# Fitting a Nanobody to a DUF924 Domain-Containing Protein

The site on this DUF924 domain-containing protein posed a problem of mixed chemistry. Its helices and neighboring loops presented tryptophan, methionine, leucine and phenylalanine alongside histidine, lysine and arginine. A binder had to cover the nonpolar surface without leaving buried polar groups unpaired.

Target sequence: MSQTITADQILTFWFEEIEPKLWWIKDVEFDEQIKQRFGEILAQAKRGELSHWRVTPQGRLAEIIVLDQFSRNIYRDTPAAFEADTLALVLAQEAVAQQVDLALKPKQVPFLFMPYMHSESAMIHQVAVKLFNREAAMANLAFELRHKAIIDRFGRYPHRNAILGRESTAEEIAFLREPGSSF

Starting nanobody (VHH): EVQLVESGGGLVQPGGSLRLSCAASGRTFSAIPMAWFRQAPGQEREFVAGIISINGTTLYADSVRGRFTNSRDNSKNTLYLQMNSLRAEDTAVYYCAAFPKLEGIVIDDGPAKIYWGQGTLVTVSS

Computed backbone of the complex, before any changes:
């Protein structure tokens, strides 16, 4: 009653209502749709107001998708796109510790692990490779390996430097000219 | 359509060496991530070594680092895995995989289509 959007509505939207292709493309109309419909629930998630979603595996996943994925759609190319990354990662770590991944549908499992892929921590990527190295997440493993290689080399994502107001090193500037350096 | 054919597997003593080849056909593979996986009886497939960029960046599973060398010959469309200092736990069917990006995808967080070879058996026996 007190909420306009439920965890089930997030999962239905993400896994049933939209074409899976939209997960992986930059589309201004799709981003605006997410902003209009889910902007308020993202603000609530960032304030920690959705803790009651954590009583089920599905609710935990929904909160993580809001923080990790909707942030990127709503705040694309701004620092705000990354502001909730650590919170999403901590929630994903707790969900993994509770074996939430075993209770999810195969198509849902990669999204539980995406906060690990988005981390700028080399230590986190050592875990991420293991998490994605399973049947349900194998299709995303190639990109996790690419993300890990970048973090192992630089300790951060150079393509985020301009967005975050971080000065690039000479090596990062040279890397940004290579094919496949931005994503 | 992509076809991958592994060869070079066989029986080898502990401490020995083998070189696996993965011949690829169907299109140019210089820009496509490729990797070796292995599967021991009763286990899920696991990552062994991969080449993930056009510049030849290679990653290795911790269990093989320092012993295995992954390389690619783009002129022959062939991926190689040089396996040295083999151990009994390296016994598995070794698979070559290619991960071309799905058509229309621009965010590299997303899934790749996976093309698998048929596998080649490596047996390391004492």
């Amino acid at each position: 009653m007190s909420q306009t959007i439920t965890a089930d509505q997030i999962l239905t939207f993400w896994f049933e209502e939209i074409e899976p292709k939209l997960w992986w493309i930059k589309d201004v109309e799709f981003d605006e749709q997410i902003k209009q419909r889910f902007g308020e629930i993202l603000a609530q998630a960032k304030r920690g107001e959705l803790s009651h979603w954590r009583v089920t595996p599905q609710g935990r996943l929904a909160e993580i998708i809001v923080l990790d994925q909707f942030s990127r759609n709503i705040y694309r190319d701004t620092p705000a796109a990354f502001e909730a990354d650590t919170l999403a990662l901590v929630l994903a770590q707790e969900a993994v510790a509770q074996q939430v991944d075993l209770a999810l549908k195969p198509k849902q499992v990669p999204f539980l692990f995406m906060p690990y892929m988005h981390s700028e921590s080399a230590m986190i990527h050592q875990v991420a490779v293991k998490l994605f190295n399973r049947e349900a997440a194998m299709a995303n493993l190639a990109f996790e390996l690419r993300h890990k290689a970048i973090i192992d080399r630089f300790g951060r994502y150079p393509h985020r430097n301009a967005i975050l107001g971080r000065e690039s090193t000479a090596e990062e500037i040279a890397f940004l000219r290579e094919p496949g350096s931005s994503f | 359509e992509v076809q991958l054919v592994e060869s070079g597997g066989g029986l080898v003593q502990p401490g020995g060496s083998l070189r696996l080849s993965c011949a690829a056909s169907g299109r140019t593979f210089s820009a496509i991530p490729m990797a070796w996986f292995r599967q021991a009886p009763g286990q899920e497939r696991e990552f062994v070594a991969g080449i993930i960029s056009i510049n030849g960046t290679t990653l290795y599973a911790d269990s093989v680092r320092g012993r295995f060398t992954n390389s690619r010959d783009n002129s022959k469309n062939t991926l190689y895995l040089q396996m040295n200092s083999l151990r009994a736990e390296d016994t598995a069917v070794y698979y070559c995989a290619a991960f071309p990006k799905l058509e229309g995808i621009v965010i590299d967080d997303g899934p790749a289509k996976i093309y698998w070879g048929q596998g080649t058996l490596v047996t390391v026996s004492s």

All structures and binding effects described here were computed rather than measured, and they may be mistaken. Residues are numbered sequentially along each chain, not by an antibody convention. Each step mutated the running best, initially the starting nanobody, and was compared with it.

## Step 1. I107L and D109S

Both mutations lay in the binder's CDR3. I107 touched target W24, I25 and K26, while D109 lay against W24, M117 and H118 and hydrogen-bonded to H118 and H147. The pair was predicted to be neutral and was not kept.

L107 lost the I25 contact but retained a backbone hydrogen bond with W24. S109 kept only its backbone bond to target N140. These main-chain bonds may have held the loop despite the side-chain losses.

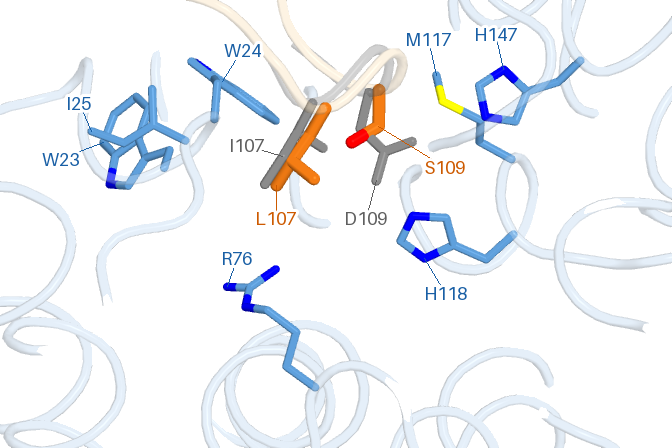
I107L and D109S near target W24, I25, H118 and H147, with old side chains in gray, new ones in orange and target residues in blue. In every panel, a dashed line is a polar contact in that particular model; the description keeps to bonds found in a majority of the models.

## Step 2. I52Q

In CDR2, I52 rested on target L145 and R146. The glutamine variant ranked worse and was discarded.

It yielded no reliable pose, so its contacts were unknown. A polar amide was probably a poor partner for the leucine that isoleucine had covered.

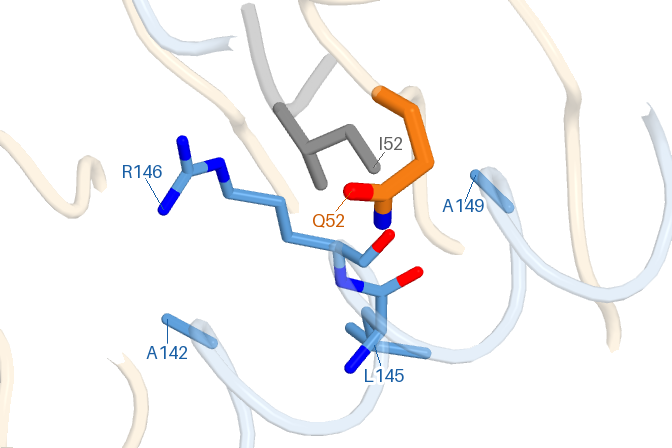
I52Q beside target L145 and R146.

## Step 3. D109E

This mutation lengthened the CDR3 aspartate that bonded to target H118 and H147. The two designs ranked about equally, and aspartate stayed.

E109 preserved the bonds to H118 and N140 and the contact with M117, but lost W24 and H147. As in step 1, the full polar network appeared dispensable.

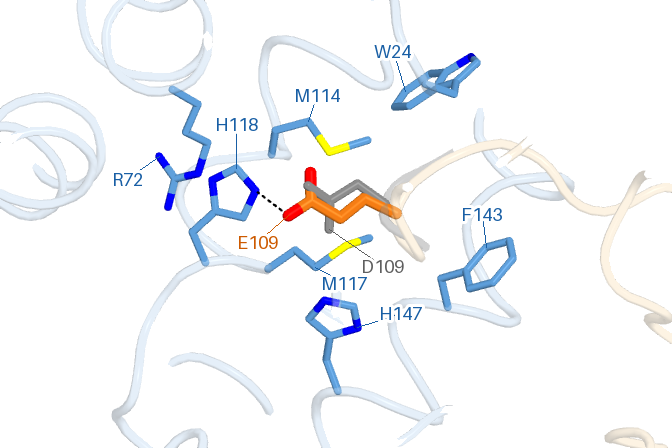
D109E among target W24, M117, H118 and H147.

## Step 4. I107R

Arginine replaced the CDR3 isoleucine that lay along target W24, I25 and K26. The variant was superior by the score and became the running best.

R107 kept its packing and backbone bond with W24, gave up I25 and K26, and hydrogen-bonded to target Q69 and the backbone of W23. These new bonds may have outweighed the losses, which included binder D109's packing on H118 and its bond to H147.

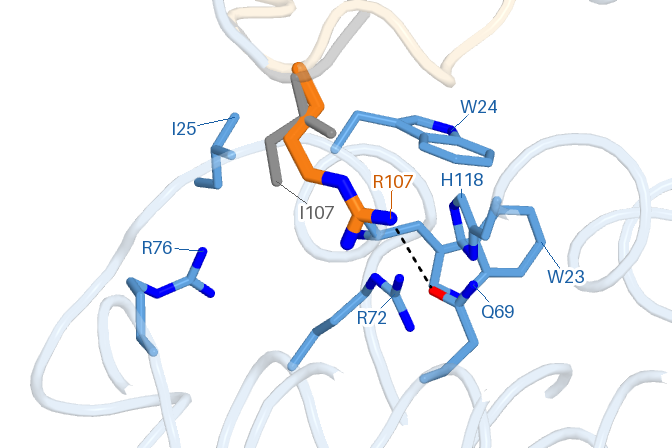
I107R near target W23, W24 and Q69.

## Step 5. D108E

In the running best, D108 of CDR3 touched target F143 and F183. Extending it to glutamate was predicted to be neutral, and the mutation was not adopted.

E108 touched only F183, and binder K101 also lost F143. The position seemed to tolerate either length of acid.

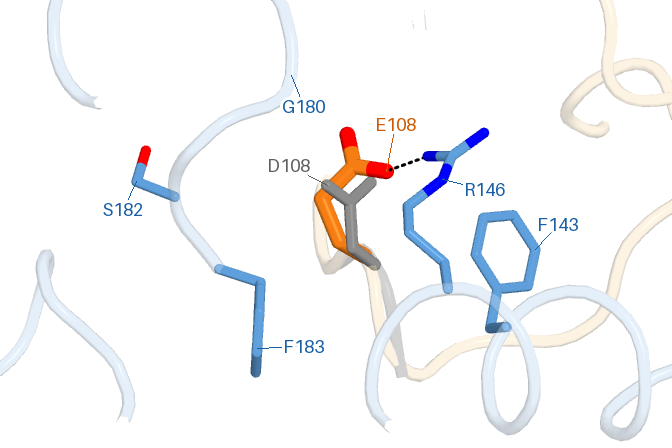
D108E near target F143, R146 and F183.

## Step 6. F99Y

F99, in CDR3, pressed against target A142. Adding a hydroxyl to its ring was predicted to be deleterious, so phenylalanine remained.

The complex could not be modelled with confidence. Beside a small nonpolar alanine, the hydroxyl may have lacked room or a hydrogen-bonding partner.

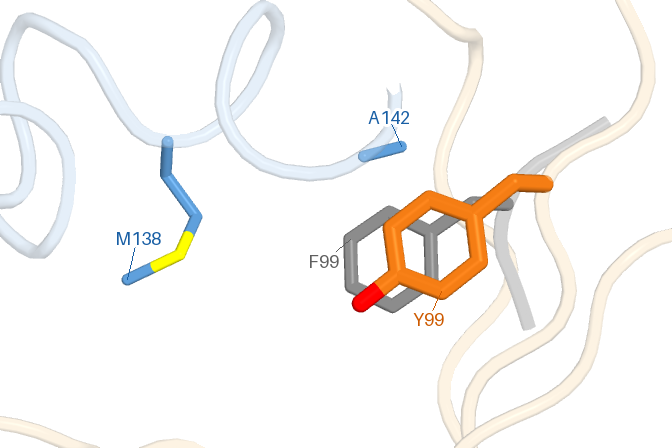
F99Y beside target M138 and A142.

## Step 7. F99L

Here the ring that touched target A142 gave way to a smaller aliphatic side chain. This design ranked worse and was set aside.

Again no dependable pose emerged. Together with step 6, the result suggested that hydrophobicity alone was insufficient and that the shape of phenylalanine mattered.

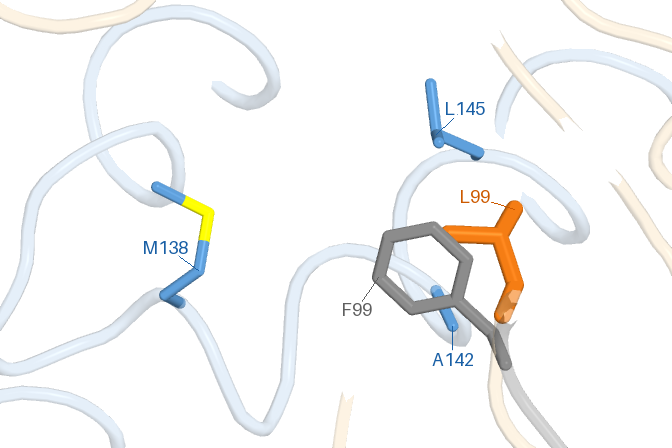
F99L near target M138, A142 and L145.

## Step 8. L59R

L59 of CDR2 contacted target L145 and K148. With arginine in its place, the design was inferior by the score and was dropped.

Its placement on the target was uncertain. A positive charge beside K148, combined with poorer cover for L145, was a plausible cause.

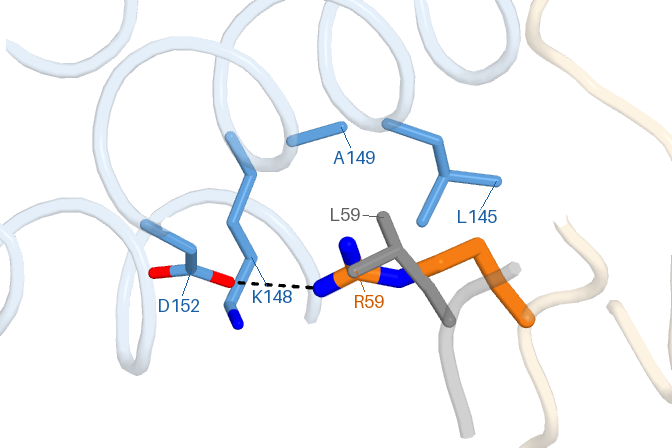
L59R near target L145 and K148.

## Step 9. L59M

Methionine was next placed at the same position, where leucine met target L145 and K148. The ranking was essentially unchanged, and leucine was retained.

M59 kept both contacts and reached A149 as well. Its contrast with arginine suggested that an uncharged, nonpolar side chain mattered more here than exact shape.

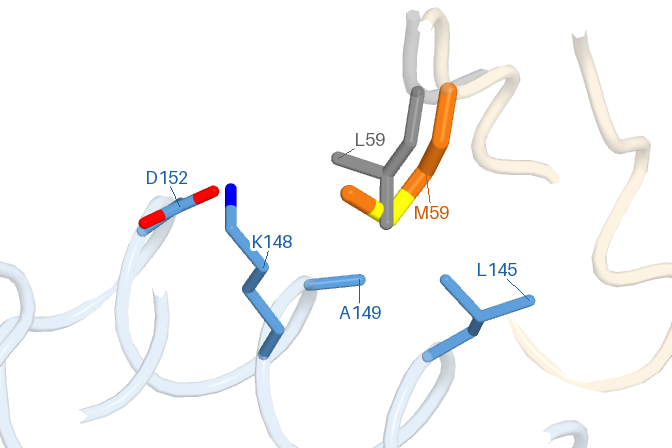
L59M against target L145, K148 and A149.

## Step 10. K101T and I114F

Two CDR3 residues changed together: K101, which touched target F143, and I114, which touched target M138 and A139. The double mutant ranked far worse and was rejected.

No trustworthy pose was obtained. Threonine may have been too short to reach F143, or phenylalanine too bulky for its place, but the two effects could not be separated.

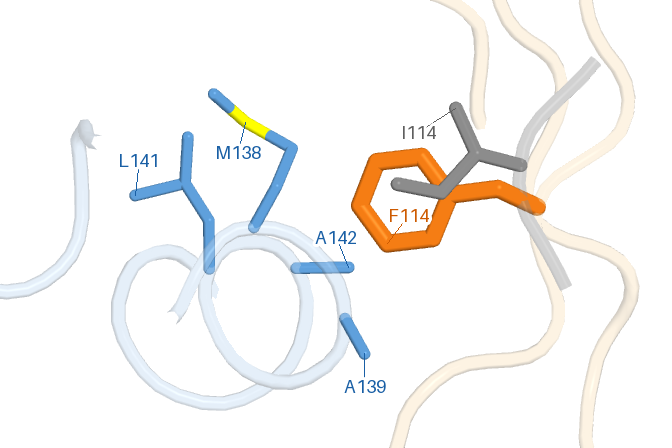
I114F near target M138, A139 and A142.

## Step 11. I52Y and F99I

These mutations replaced binder I52, on target L145 and R146, and binder F99, on target A142. The combination was predicted to be strongly deleterious and went no further.

The model gave no convincing arrangement. Both positions had already been sensitive to single mutations, so either or both could have upset the fit against this helix.

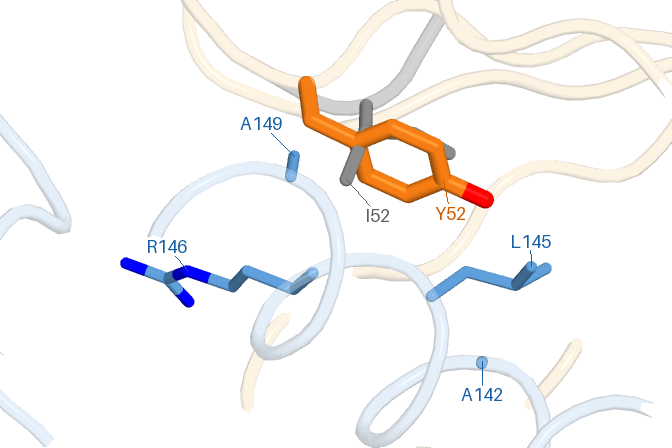
I52Y near target A142, L145 and R146.

## Step 12. F99L and D109N

Leucine again replaced the CDR3 ring on target A142. Asparagine also removed the charge of D109, which now touched target M114 and bonded to H118 and N140. The result was far inferior by the score, leaving the running best unchanged.

The pose was unreliable. F99L alone had produced a smaller decline, so D109N may have added to it, although serine had been tolerated at this position in step 1.

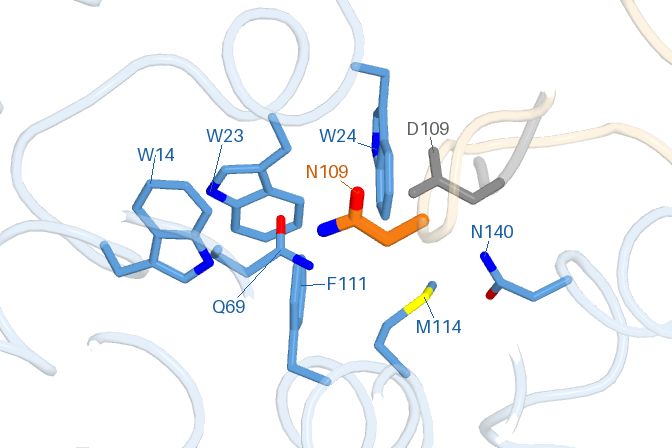
D109N near target W24, M114 and N140, with the variant laid onto the earlier design's pose.

## Step 13. P33L

P33, in CDR1, made no consistent contact with the target. The leucine variant ranked far better and took over as the running best.

L33 packed against target A142 and L145. Neighboring binder residues gained contacts too: I32 with A142 and F143, and F99 with M138. Leucine probably filled unused space over the nonpolar helix face, and removing proline's backbone constraint may have helped CDR1 settle there.

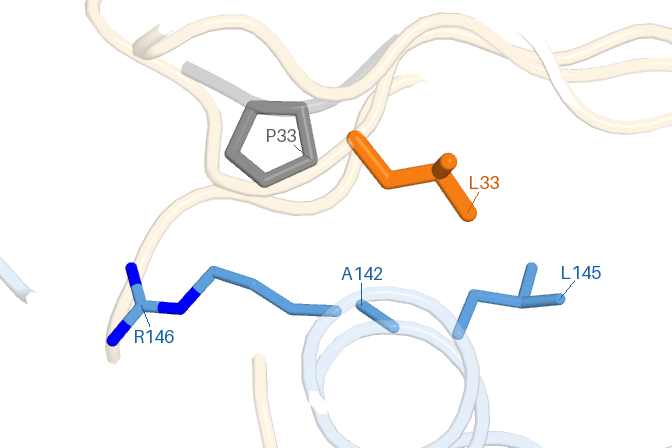
P33L against target A142 and L145.

## Step 14. A31I and R107I

A31 of CDR1 had no persistent target contact. R107 of CDR3 touched target W24 and I25 and bonded to W23, W24 and Q69. Changing both to isoleucine was predicted to be beneficial, and both mutations were carried forward.

I31 likewise made no lasting contact. I107 lost the W23 and Q69 bonds but regained K26, and binder D109 again packed on target W24, M117 and H118. Binder F99 lost its contact with M138, V106 its contact with I25, and G110 its backbone bond to N140.

The contacts did not clearly explain the gain. Since arginine had ranked better in step 4, either the preference at 107 depended on the rest of the binder or I31 helped indirectly.

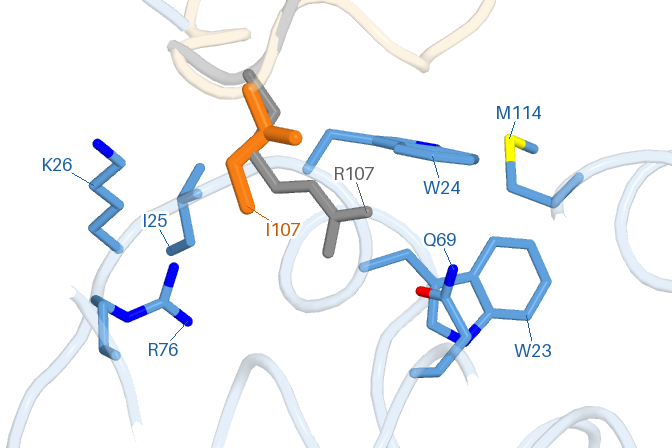
R107I near target W23, W24, I25, K26 and Q69.

## Step 15. I107Y and I114W

Large aromatic residues replaced two CDR3 isoleucines: I107, on target W24, I25 and K26, and I114, on target M138 and A139. The variant ranked worse and was not kept.

The binder shifted on the target. Y107 had no stable contact, while W114 bonded to the M138 backbone and touched M138, A142 and L145. Binder F47, N55 and D62 found new partners in target V129, E178 and Q126, respectively. However, binder I32 left A142 and F143, and F47 lost its backbone bond to N133. Added bulk at either mutated position may have displaced the binder.

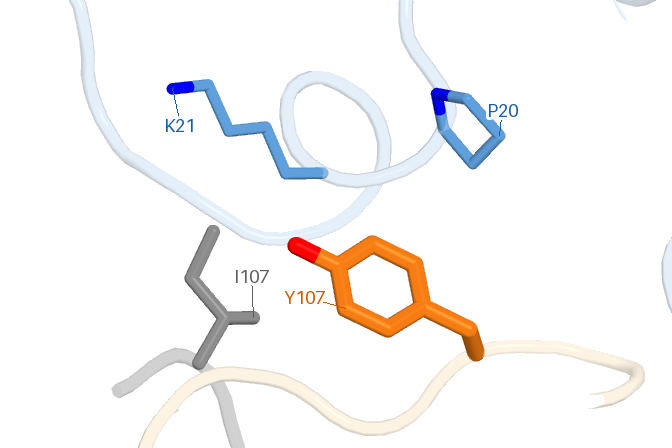
I107Y near target P20 and K21, with the old binder laid onto the new pose.

## The resulting design

The design from step 14 was the best overall. It ranked far better than the start and had a confidently predicted interface. Because position 107 had returned to isoleucine, its only net mutations were A31I and P33L.

Final sequence: EVQLVESGGGLVQPGGSLRLSCAASGRTFSIILMAWFRQAPGQEREFVAGIISINGTTLYADSVRGRFTNSRDNSKNTLYLQMNSLRAEDTAVYYCAAFPKLEGIVIDDGPAKIYWGQGTLVTVSS

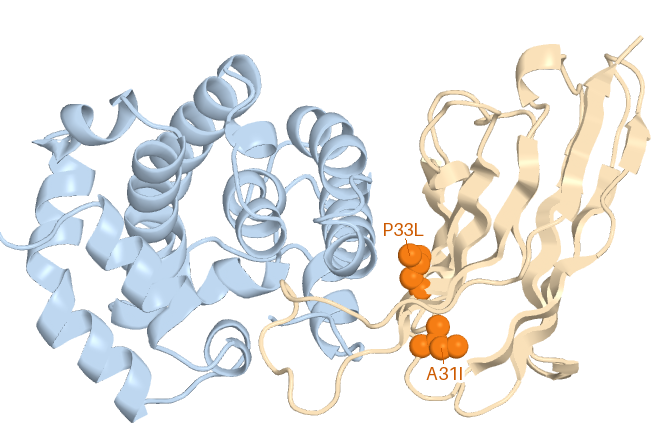
The whole final complex, with the target in pale blue, the binder in pale orange and side chains that differ from the start as orange spheres.

## What the predictions favored

The predictions favored close nonpolar cover of the target helix bearing M138, L141, A142, F143 and L145. On the binder, this meant leucine at 33, isoleucine at 52, phenylalanine at 99, and leucine or methionine at 59. I32, I114 and the framework residues F37, F47 and W116 completed the patch, although none was mutated alone.

CDR3 supplied a second anchor through backbone hydrogen bonds, from binder 106 and 107 to target W24, from 109 to N140 and from 112 to A139. Isoleucine or arginine suited 107, depending on context. Either acid served at 108 and 109, with D108 finally pairing with target R146 and D109 with H118 and H147.

The predictions disfavored glutamine at 52, every replacement tried for F99, and arginine at 59, near target K148. Designs with an aromatic residue at binder 114 also ranked worse, though each carried a second mutation. The clearest gain came from placing a moderately sized hydrophobic side chain over target A142 and L145 while preserving the packing around it.